The starting design is an antibody Fv modelled against a DUF2283 domain-containing protein from the TACK group, with its loops lying across an acidic surface of strands and loops.

Target: MDKVTLSLEKIDLDYDEEADVLYISFGEPREAEDSVEVEDGVIYRITNNEVVGITITDFKTRTLKPR

Starting design: VH: EVQLVESGGGLVQPGGSLRLSCAASGFTFSNYRMNWVRQAPGKGLEWVGEILTKVLGSTTHYAESVKGRFTISRDDSKNSLYLQMNSLKTEDTAVYYCARALLPRDYRSPLNYQFDPWGQGTTVTVSS VL: DIVMTQTPLSLSVTPGQPASISCKSSQSLRYRKIATLLNWVLQKPGQSPQRLIYEVSNRASGVPDRFSGSGSGTDFTLKISRVEAEDVGVYYCMQDLSLYTFGQGTKLEIK

Modelled complex:
């Protein structure tokens, strides 16, 4: 992935308990978002060369199994 | 209006080369992943390859049938997608379509990349 | 690669009657617990392909509600409740879980 910008001034968290997925959004809602899985089950959502969100699957599974 | 127009098809001998172009208009080309799909005469659709956006490194992926022989590139300043075809074989004979991968409609449905629109296609014939 | 297998490969239907097309994938098309990445594409005679159904059951814009999709995992079905003359063409299922793979296509004709 080339250079991207990130704004951390406003963070929205949306947790889907049934699917165990955390949706993190930065800033206001954007137009349609490109997606790239950067690690197993971790997806960056990108608009206009900017990371606008992170989707984390198996969220509770990850946080309950510290290394 | 969103449009894709392919060009550059023609008749070529086995072992030859050909370069296809796809001109895009009516949308912000640089924001979209782009694809090539082909259809041999009387056959079904076969995905050829994709190119991602510049922010994702313009990374390309190819079907095994064309890997090493075909190269996809894009020029965002010209709203254009390209397919360089080398070492052509008779089984490469097909209509070649370019297609835009739609971005996911909302963040809860990531990785859903429908093809829309498709171009009208350009015909490549590889025969001795 | 994920192999997509359609049945039947050809279908002849009386106008007004239902039609059903099956698609089977060589592995599950479910991406975690978020989505099932199975789509349907239609190619009408002499035309470029066009999107029809995405994520199993969602109709693309402008697609009549007589088209419906269903299925899960590896087994999927496209149904047309009442076939019309404009529905003729070749129907392809397509997976987009791991790159892209099309089924062989099912040609729908009016008899």
């Amino acid at each position: 992935m080339d250079k991207v910008t990130l704004s951390l001034e406003k963070i929205d968290l949306d947790y889907d308990e049934e699917a165990d997925v955390l949706y993190i959004s930065f800033g206001e809602p954007r137009e349609a978002e490109d997606s790239v899985e950067v690690e197993d089950g971790v997806i960056y959502r990108i608009t206009n060369n900017e990371v606008v969100g992170i989707t984390i699957t198996d969220f509770k599974t990850r946080t309950l199994k510290p290394r | 209006e969103v449009q894709l127009v392919e060009s550059g098809g023609g008749l070529v001998q086995p072992g030859g080369s050909l370069r296809l172009s796809c001109a895009a208009s009516g949308f912000t080309f640089s924001n979209y992943r782009m694809n090539w799909v082909r259809q041999a005469p009387g056959k079904g659709l076969e995905w050829v390859g994709e190119i991602l956006t510049k922010v994702l490194g313009s990374t390309t992926h190819y079907a095994e049938s064309v890997k090493g022989r075909f190269t996809i590139s894009r020029d965002d300043s010209k709203n254009s997608l390209y397919l360089q075809m080398n070492s052509l074989k008779t089984e490469d004979t097909a209509v070649y379509y370019c297609a835009r991968a739609l971005l996911p409609r909302d963040y809860r449905s990531p990785l859903n990349y429908q093809f829309d629109p498709w171009g009208q296609g350009t015909t490549v014939t590889v025969s001795s | 690669d994920i192999v997509m297998t359609q049945t039947p490969l050809s279908l002849s239907v009386t106008p007004g009657q239902p039609a059903s097309i099956s698609c089977k994938s060589s592995q599950s098309l479910r991406y975690r617990k978020i989505a099932t990445l199975l789509n349907w594409v239609l190619q009408k005679p002499g035309q470029s392909p066009q999107r029809l159904i995405y994520e199993v059951s969602n109709r693309a814009s402008g697609v009549p509600d007589r088209f419906s999709g269903s299925g899960s995992g590896t087994d999927f079905t496209l149904k047309i409740s009442r076939v019309e003359a404009e529905d003729v063409g070749v129907y392809y299922c397509m997976q987009d879980l791991s790159l892209y793979t099309f089924g062989q296509g099912t040609k729908l004709e009016i008899k």

All structures and effects here come from a prediction model, and real binding may differ. Binder residues are marked HC (heavy chain) or LC (light chain), and unmarked residues are the target's. Numbering is sequential along each chain.

HC R33 and HC Y113 meet target D34 and the S35 backbone, while HC Y107 and HC R108 converge on D14 and Y23. HC P110, HC L111 and LC Y31 surround I43, and LC R32 faces an acidic cluster. This design is our first parent sequence.

## Trial 1

Do HC R33I and HC Y107R impair binding to the target?

Prediction: Yes, binding is severely impaired.

In the parent, HC R33 forms a salt bridge with D34 and hydrogen-bonds to the S35 backbone. Isoleucine's side chain can do neither. HC Y107 bonds to D14 and rests against Y23 and R45, which might repel an arginine. The variant cannot be placed reliably, so these explanations are inferences.

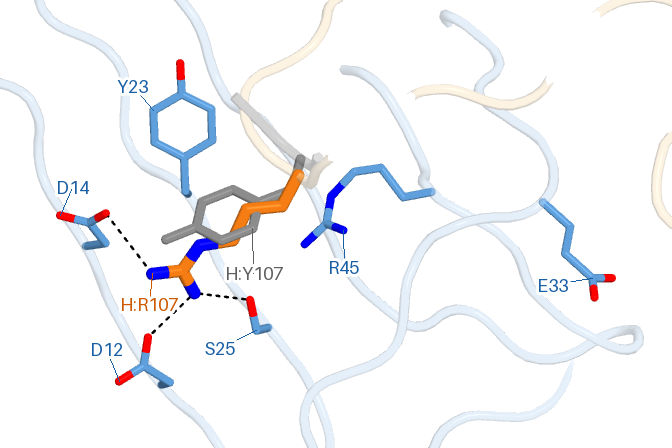
HC Y107R near target D14, Y23 and R45, with the old side chain gray, the new one orange and target residues blue. Throughout, dashed lines are the polar contacts of just the one model drawn; the text counts only contacts that most of the models share.

## Trial 2

Are HC Y107P and HC Y113R likely to harm binding?

Prediction: Yes, they are likely harmful.

Proline removes the ring lying against Y23 and R45, along with the hydroxyl available to D14. Arginine could complement D34, but may not reproduce the bonds from HC Y113 to D34 and S35. The new contacts are uncertain.

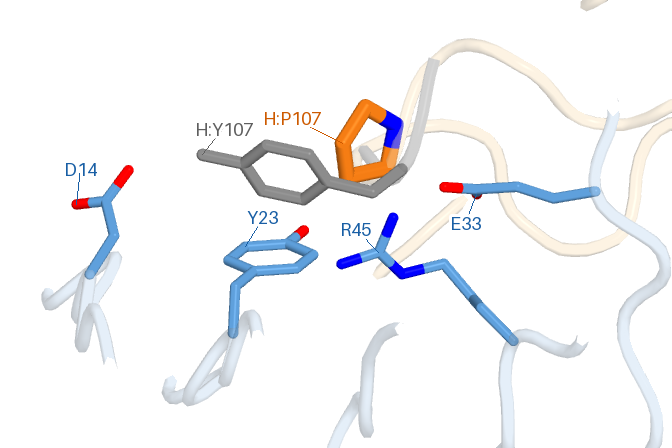
HC Y107P with target D14, Y23, E33 and R45.

## Trial 3

True or false: with HC P104Y and LC Y31L, the binder no longer binds as well as the parent sequence.

Prediction: False; it binds about as well.

HC P104 only grazes the target, whereas LC Y31 bonds to E37 and touches I43. Neither replacement keeps a lasting contact. Elsewhere, HC N31 gains a hydrogen bond to E33 and HC R33 settles against D34, perhaps compensating. The parent stays.

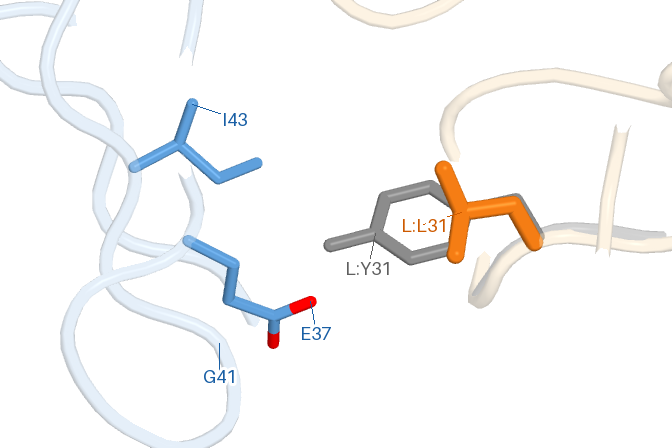
LC Y31L with target E37, G41 and I43.

## Trial 4

Does the variant with HC R33K and HC G57R enhance binding?

Prediction: No, it greatly reduces binding.

Lysine keeps the charge but lacks arginine's broad guanidinium group, which may be needed to reach D34 and S35 together. HC G57 has no stable target contact, though replacing glycine could strain its loop. No dependable pose emerges to separate these possibilities.

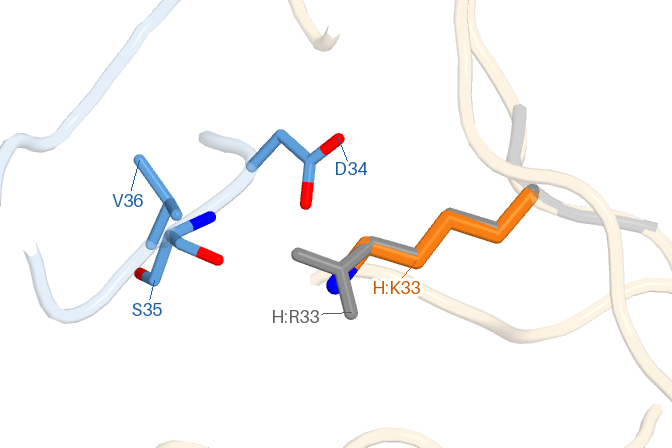
HC R33K overlaid on the parent's pose, with target D34, S35 and V36.

## Trial 5

How do HC L103I and LC R32L affect recognition of the target?

Prediction: Recognition suffers.

Leucine cannot replace the salt bridges from LC R32 to E37, D40 and D58. Isoleucine branches closer to the backbone and may disturb the fit of HC L103 against A32 and D34. Either could matter, and the variant's placement is unclear.

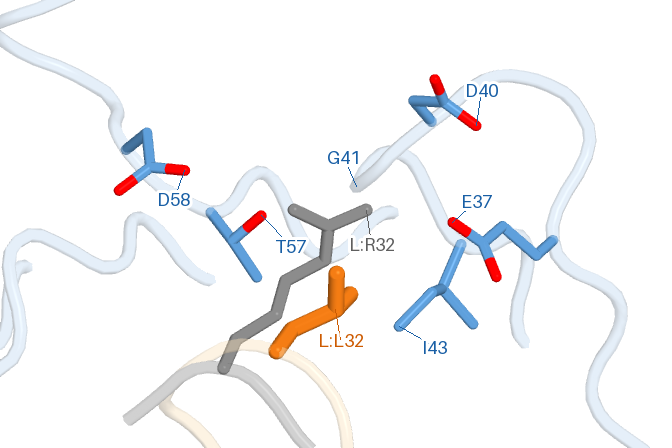
LC R32L with target E37, D40, G41 and D58.

## Trial 6

If a variant with HC R33N and HC R108K were built, would it beat the parent sequence?

Prediction: Probably not; it would fall far short.

Neutral asparagine gives up the salt bridge to D34. HC R108 pairs with D14 and D16 while leaning on Y23, an arrangement lysine may struggle to copy. The model leaves the new interface unresolved.

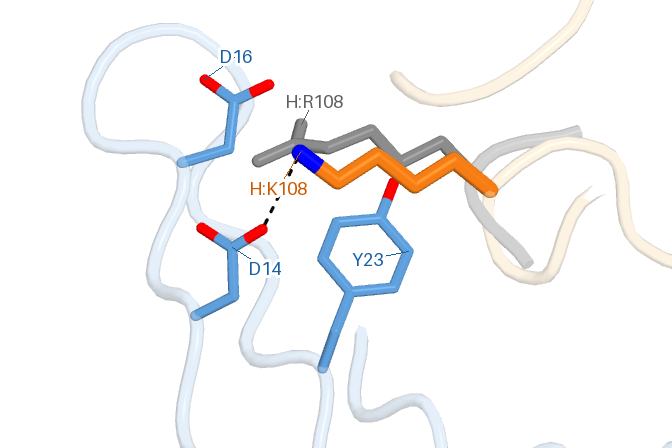
HC R108K with target D14, D16 and Y23.

## Trial 7

Do HC R33P and HC G57D impair binding?

Prediction: Yes, by a large margin.

Proline removes the side chain that holds D34 and S35, and it restricts the backbone. Aspartate adds negative charge against an already acidic target. Both are plausible costs, though there is no trustworthy pose to check.

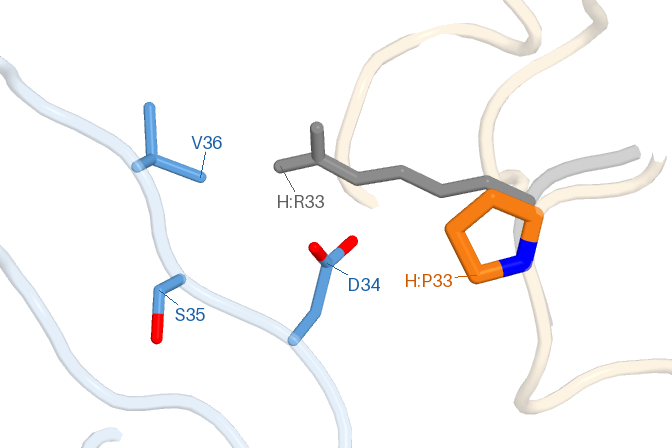
HC R33P with target D34, S35 and V36.

## Trial 8

Is combining HC R33L with LC Y31W likely to be harmful to binding?

Prediction: Yes, likely harmful.

Leucine offers D34 no charge, and tryptophan puts a larger ring in place of the tyrosine that bonds to E37. How this variant sits is uncertain. Since trial 3 tolerates losing LC Y31, suspicion falls more on the missing arginine.

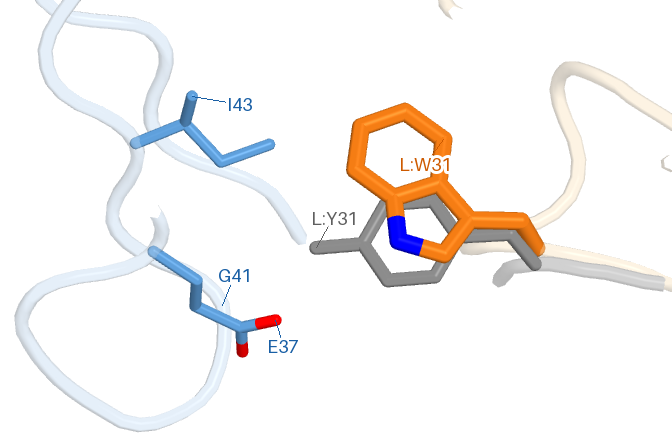
LC Y31W overlaid on the parent's pose, with target E37, G41 and I43.

## Trial 9

True or false: HC L103N and LC K33G leave the binder weaker than the parent sequence.

Prediction: False; binding is about equal.

Asparagine trades packing against A32 and D34 for contact with E33, including a hydrogen bond to its backbone. Glycine only brushes A19, and LC I34 loses V21, while HC R105 gains E31. These shifts seem to balance, and neither change is kept.

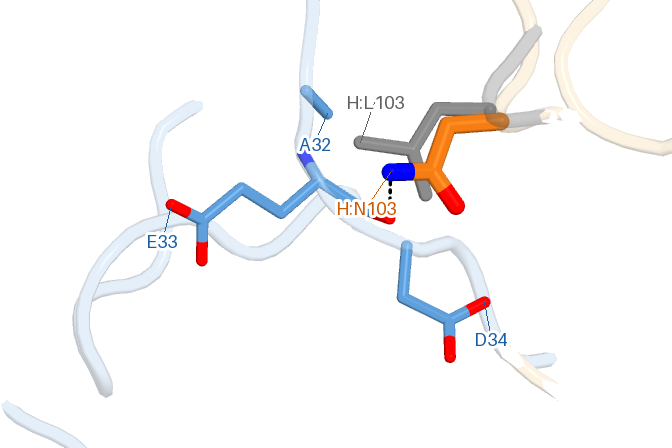
HC L103N with target A32, E33 and D34.

## Trial 10

Do HC V55N and LC R32H enhance binding?

Prediction: No, binding is essentially unaltered.

HC N55 keeps valine's contact with N49 but loses V4 and I46. LC H32 gives up the salt bridges, yet hydrogen-bonds to D40, D58 and the G41 backbone and retains arginine's packing. Polar contacts apparently suffice here. The parent is retained.

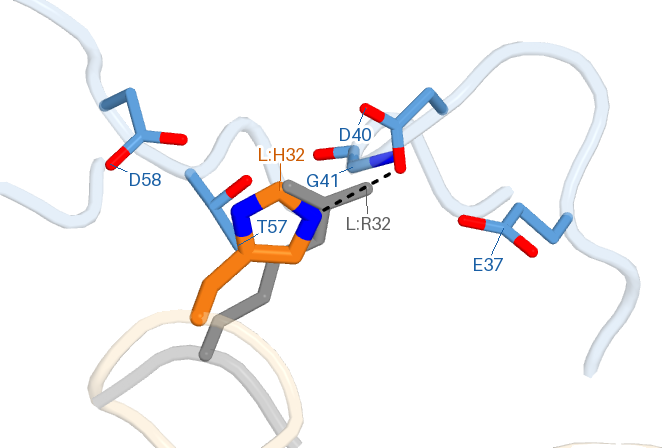
LC R32H with target D40, G41, T57 and D58.

## Trial 11

What happens to recognition with HC R33K and HC G57V?

Prediction: Recognition suffers badly.

Lysine again replaces the arginine serving D34 and S35, and again no convincing complex emerges. The echo of trial 4 suggests that charge alone is insufficient, but both variants also sacrifice the same glycine.

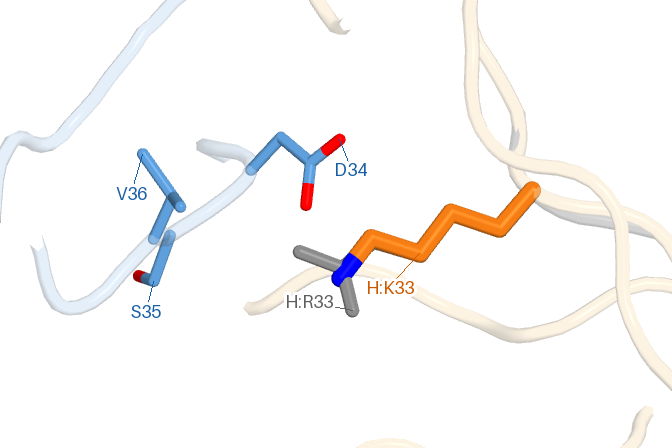
HC R33K overlaid on the parent's pose, beside target D34, S35 and V36.

## Trial 12

Would a variant carrying HC T53I and LC R32Y beat the parent sequence?

Prediction: Probably not; they would be roughly even.

Isoleucine turns a glancing contact with D34 into packing. Tyrosine loses arginine's salt bridges but stays against G41 and T57 and bonds to the G41 backbone. HC P110 also slips off I43. The gains may offset the losses, and the parent stands.

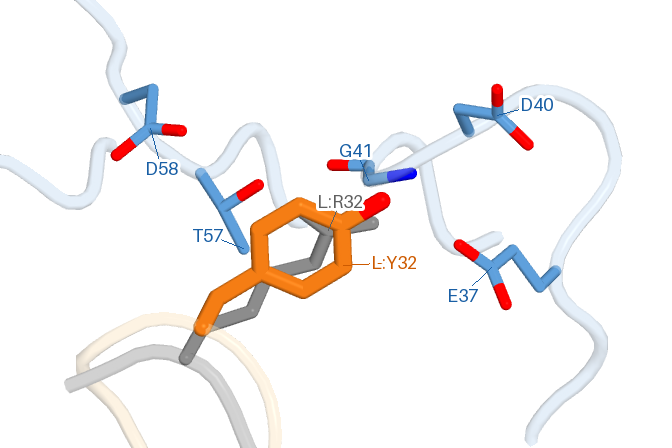
LC R32Y with target D40, G41, T57 and D58.

## Trial 13

Is binding impaired by HC L56K and HC P110N?

Prediction: Yes, it is strongly impaired.

HC L56 lies against M1 and V36, and HC P110 against I43. Polar replacements probably suit these nonpolar partners poorly, and losing proline may loosen the loop. The variant's own contacts cannot be assigned confidently.

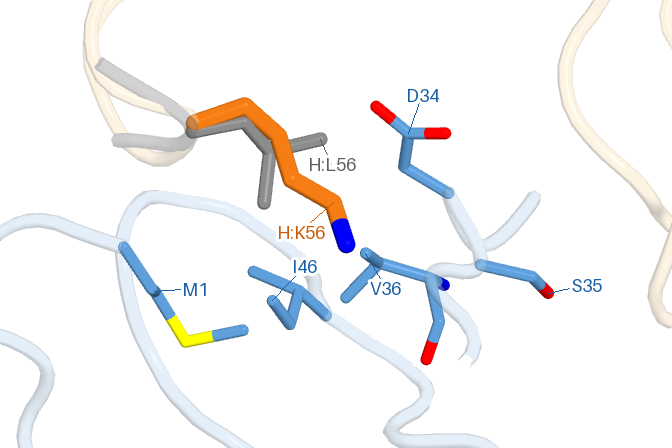
HC L56K overlaid on the parent's pose, with target M1, V36 and I46.

## Trial 14

Are LC A35G and LC D96S likely to harm binding?

Prediction: No, they are likely to be highly beneficial.

Neither position holds the target before or after, so direct contacts do not explain this. Elsewhere, HC N31 and HC Y32 now rest against E33, with HC N31 also hydrogen-bonding to it. Loop adjustment or reduced negative charge might contribute. Both changes enter the parent sequence.

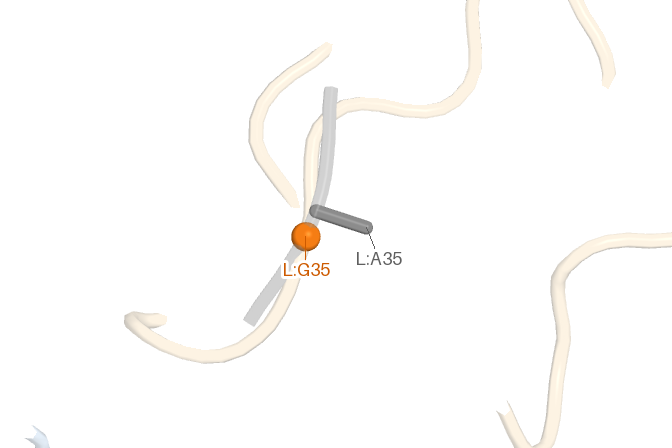
LC A35G, with no target residue close enough to draw.

## Trial 15

True or false: with HC R33S and HC G57L, the binder no longer matches the parent sequence.

Prediction: True, it binds far less well.

Serine scarcely reaches D34, losing arginine's salt bridge and its bond to S35. Leucine, like the glycine before it, makes no persistent contact. HC V55 gains I46, apparently too little to compensate.

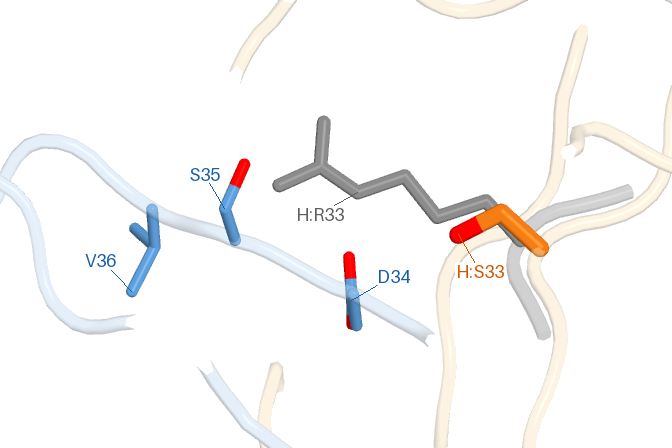
HC R33S with target D34, S35 and V36.

## Trial 16

Does pairing HC R33S with HC Y113S enhance binding?

Prediction: No, it sharply reduces binding.

Both original side chains bond to D34 and the S35 backbone. Serines are probably too short to span those gaps, although the variant's position on the target remains doubtful.

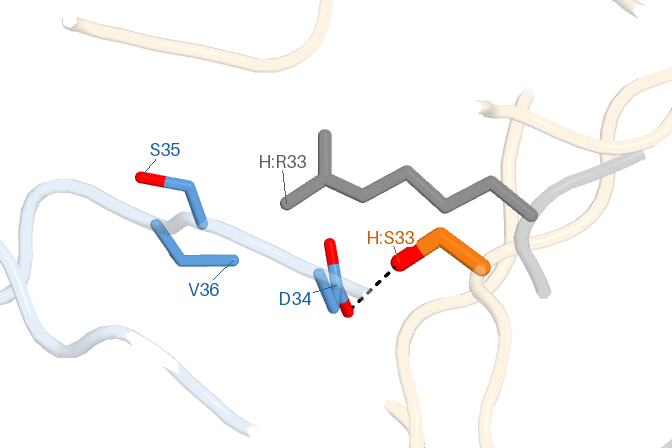
HC R33S beside target D34, S35 and V36.

## Trial 17

What is the effect of HC L102I and HC S109L on recognition?

Prediction: Recognition improves.

Neither position steadily touches the target in either form, and LC Y31 loses its packing against I43, so the contacts offer no explanation. The changes might favor a suitable shape of the HC CDR3 loop. Both are carried forward.

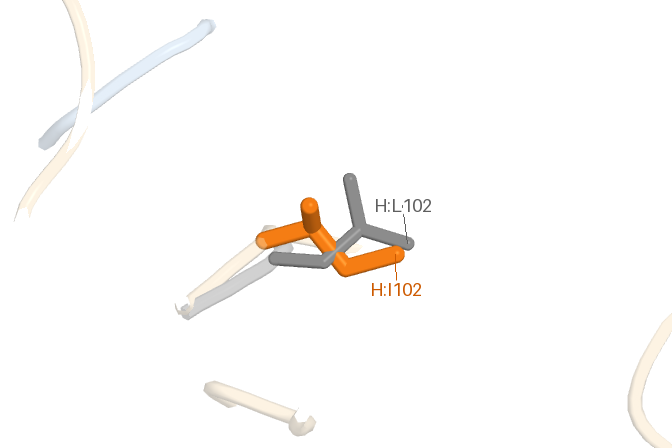
HC L102I, with no target residue near enough to show.

## What the target asks of a binder

The best design combines LC A35G, LC D96S, HC L102I and HC S109L. It is predicted to bind far better than the start, with moderate confidence in its interface.

Final design: VH: EVQLVESGGGLVQPGGSLRLSCAASGFTFSNYRMNWVRQAPGKGLEWVGEILTKVLGSTTHYAESVKGRFTISRDDSKNSLYLQMNSLKTEDTAVYYCARAILPRDYRLPLNYQFDPWGQGTTVTVSS VL: DIVMTQTPLSLSVTPGQPASISCKSSQSLRYRKIGTLLNWVLQKPGQSPQRLIYEVSNRASGVPDRFSGSGSGTDFTLKISRVEAEDVGVYYCMQSLSLYTFGQGTKLEIK

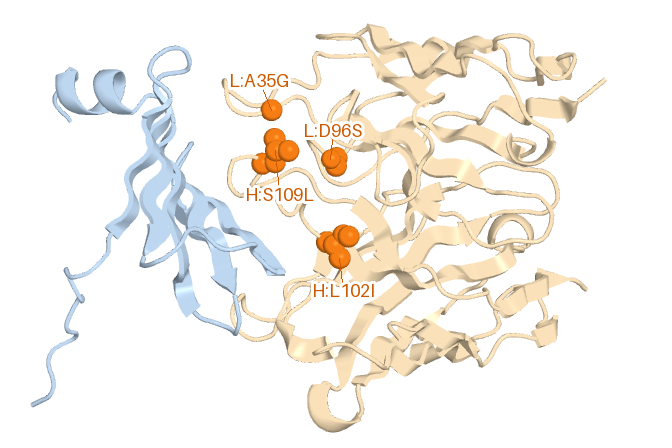
The whole final complex, with the target pale blue, the binder pale orange and side chains that differ from the start as orange spheres.

The predictions favor arginine and tyrosine at the target's acidic strand sites: HC R33 and HC Y113 at D34 and the S35 backbone, and HC Y107 and HC R108 around D14, D16 and Y23. They also favor nonpolar side chains, with HC L56 against V36 and HC P110 and HC L111 against I43. In the final model, HC N31 and HC Y32 extend the interface to E33, and HC R105 forms a salt bridge with E31.

There is more freedom at LC position 32, where arginine, histidine and tyrosine all offer polar bonding and packing against G41 and T57. Changes at LC Y31, LC K33, HC V55 and HC L103 can also be tolerated. The predicted gains come from loop positions without direct target contacts.

Because every change comes paired, no single effect is isolated. Still, the predictions argue most consistently against replacing HC R33, even with lysine, and more tentatively against removing the HC CDR3 tyrosines or putting polar side chains at HC positions 56 and 110. They favor preserving these anchors while varying the loop residues around them.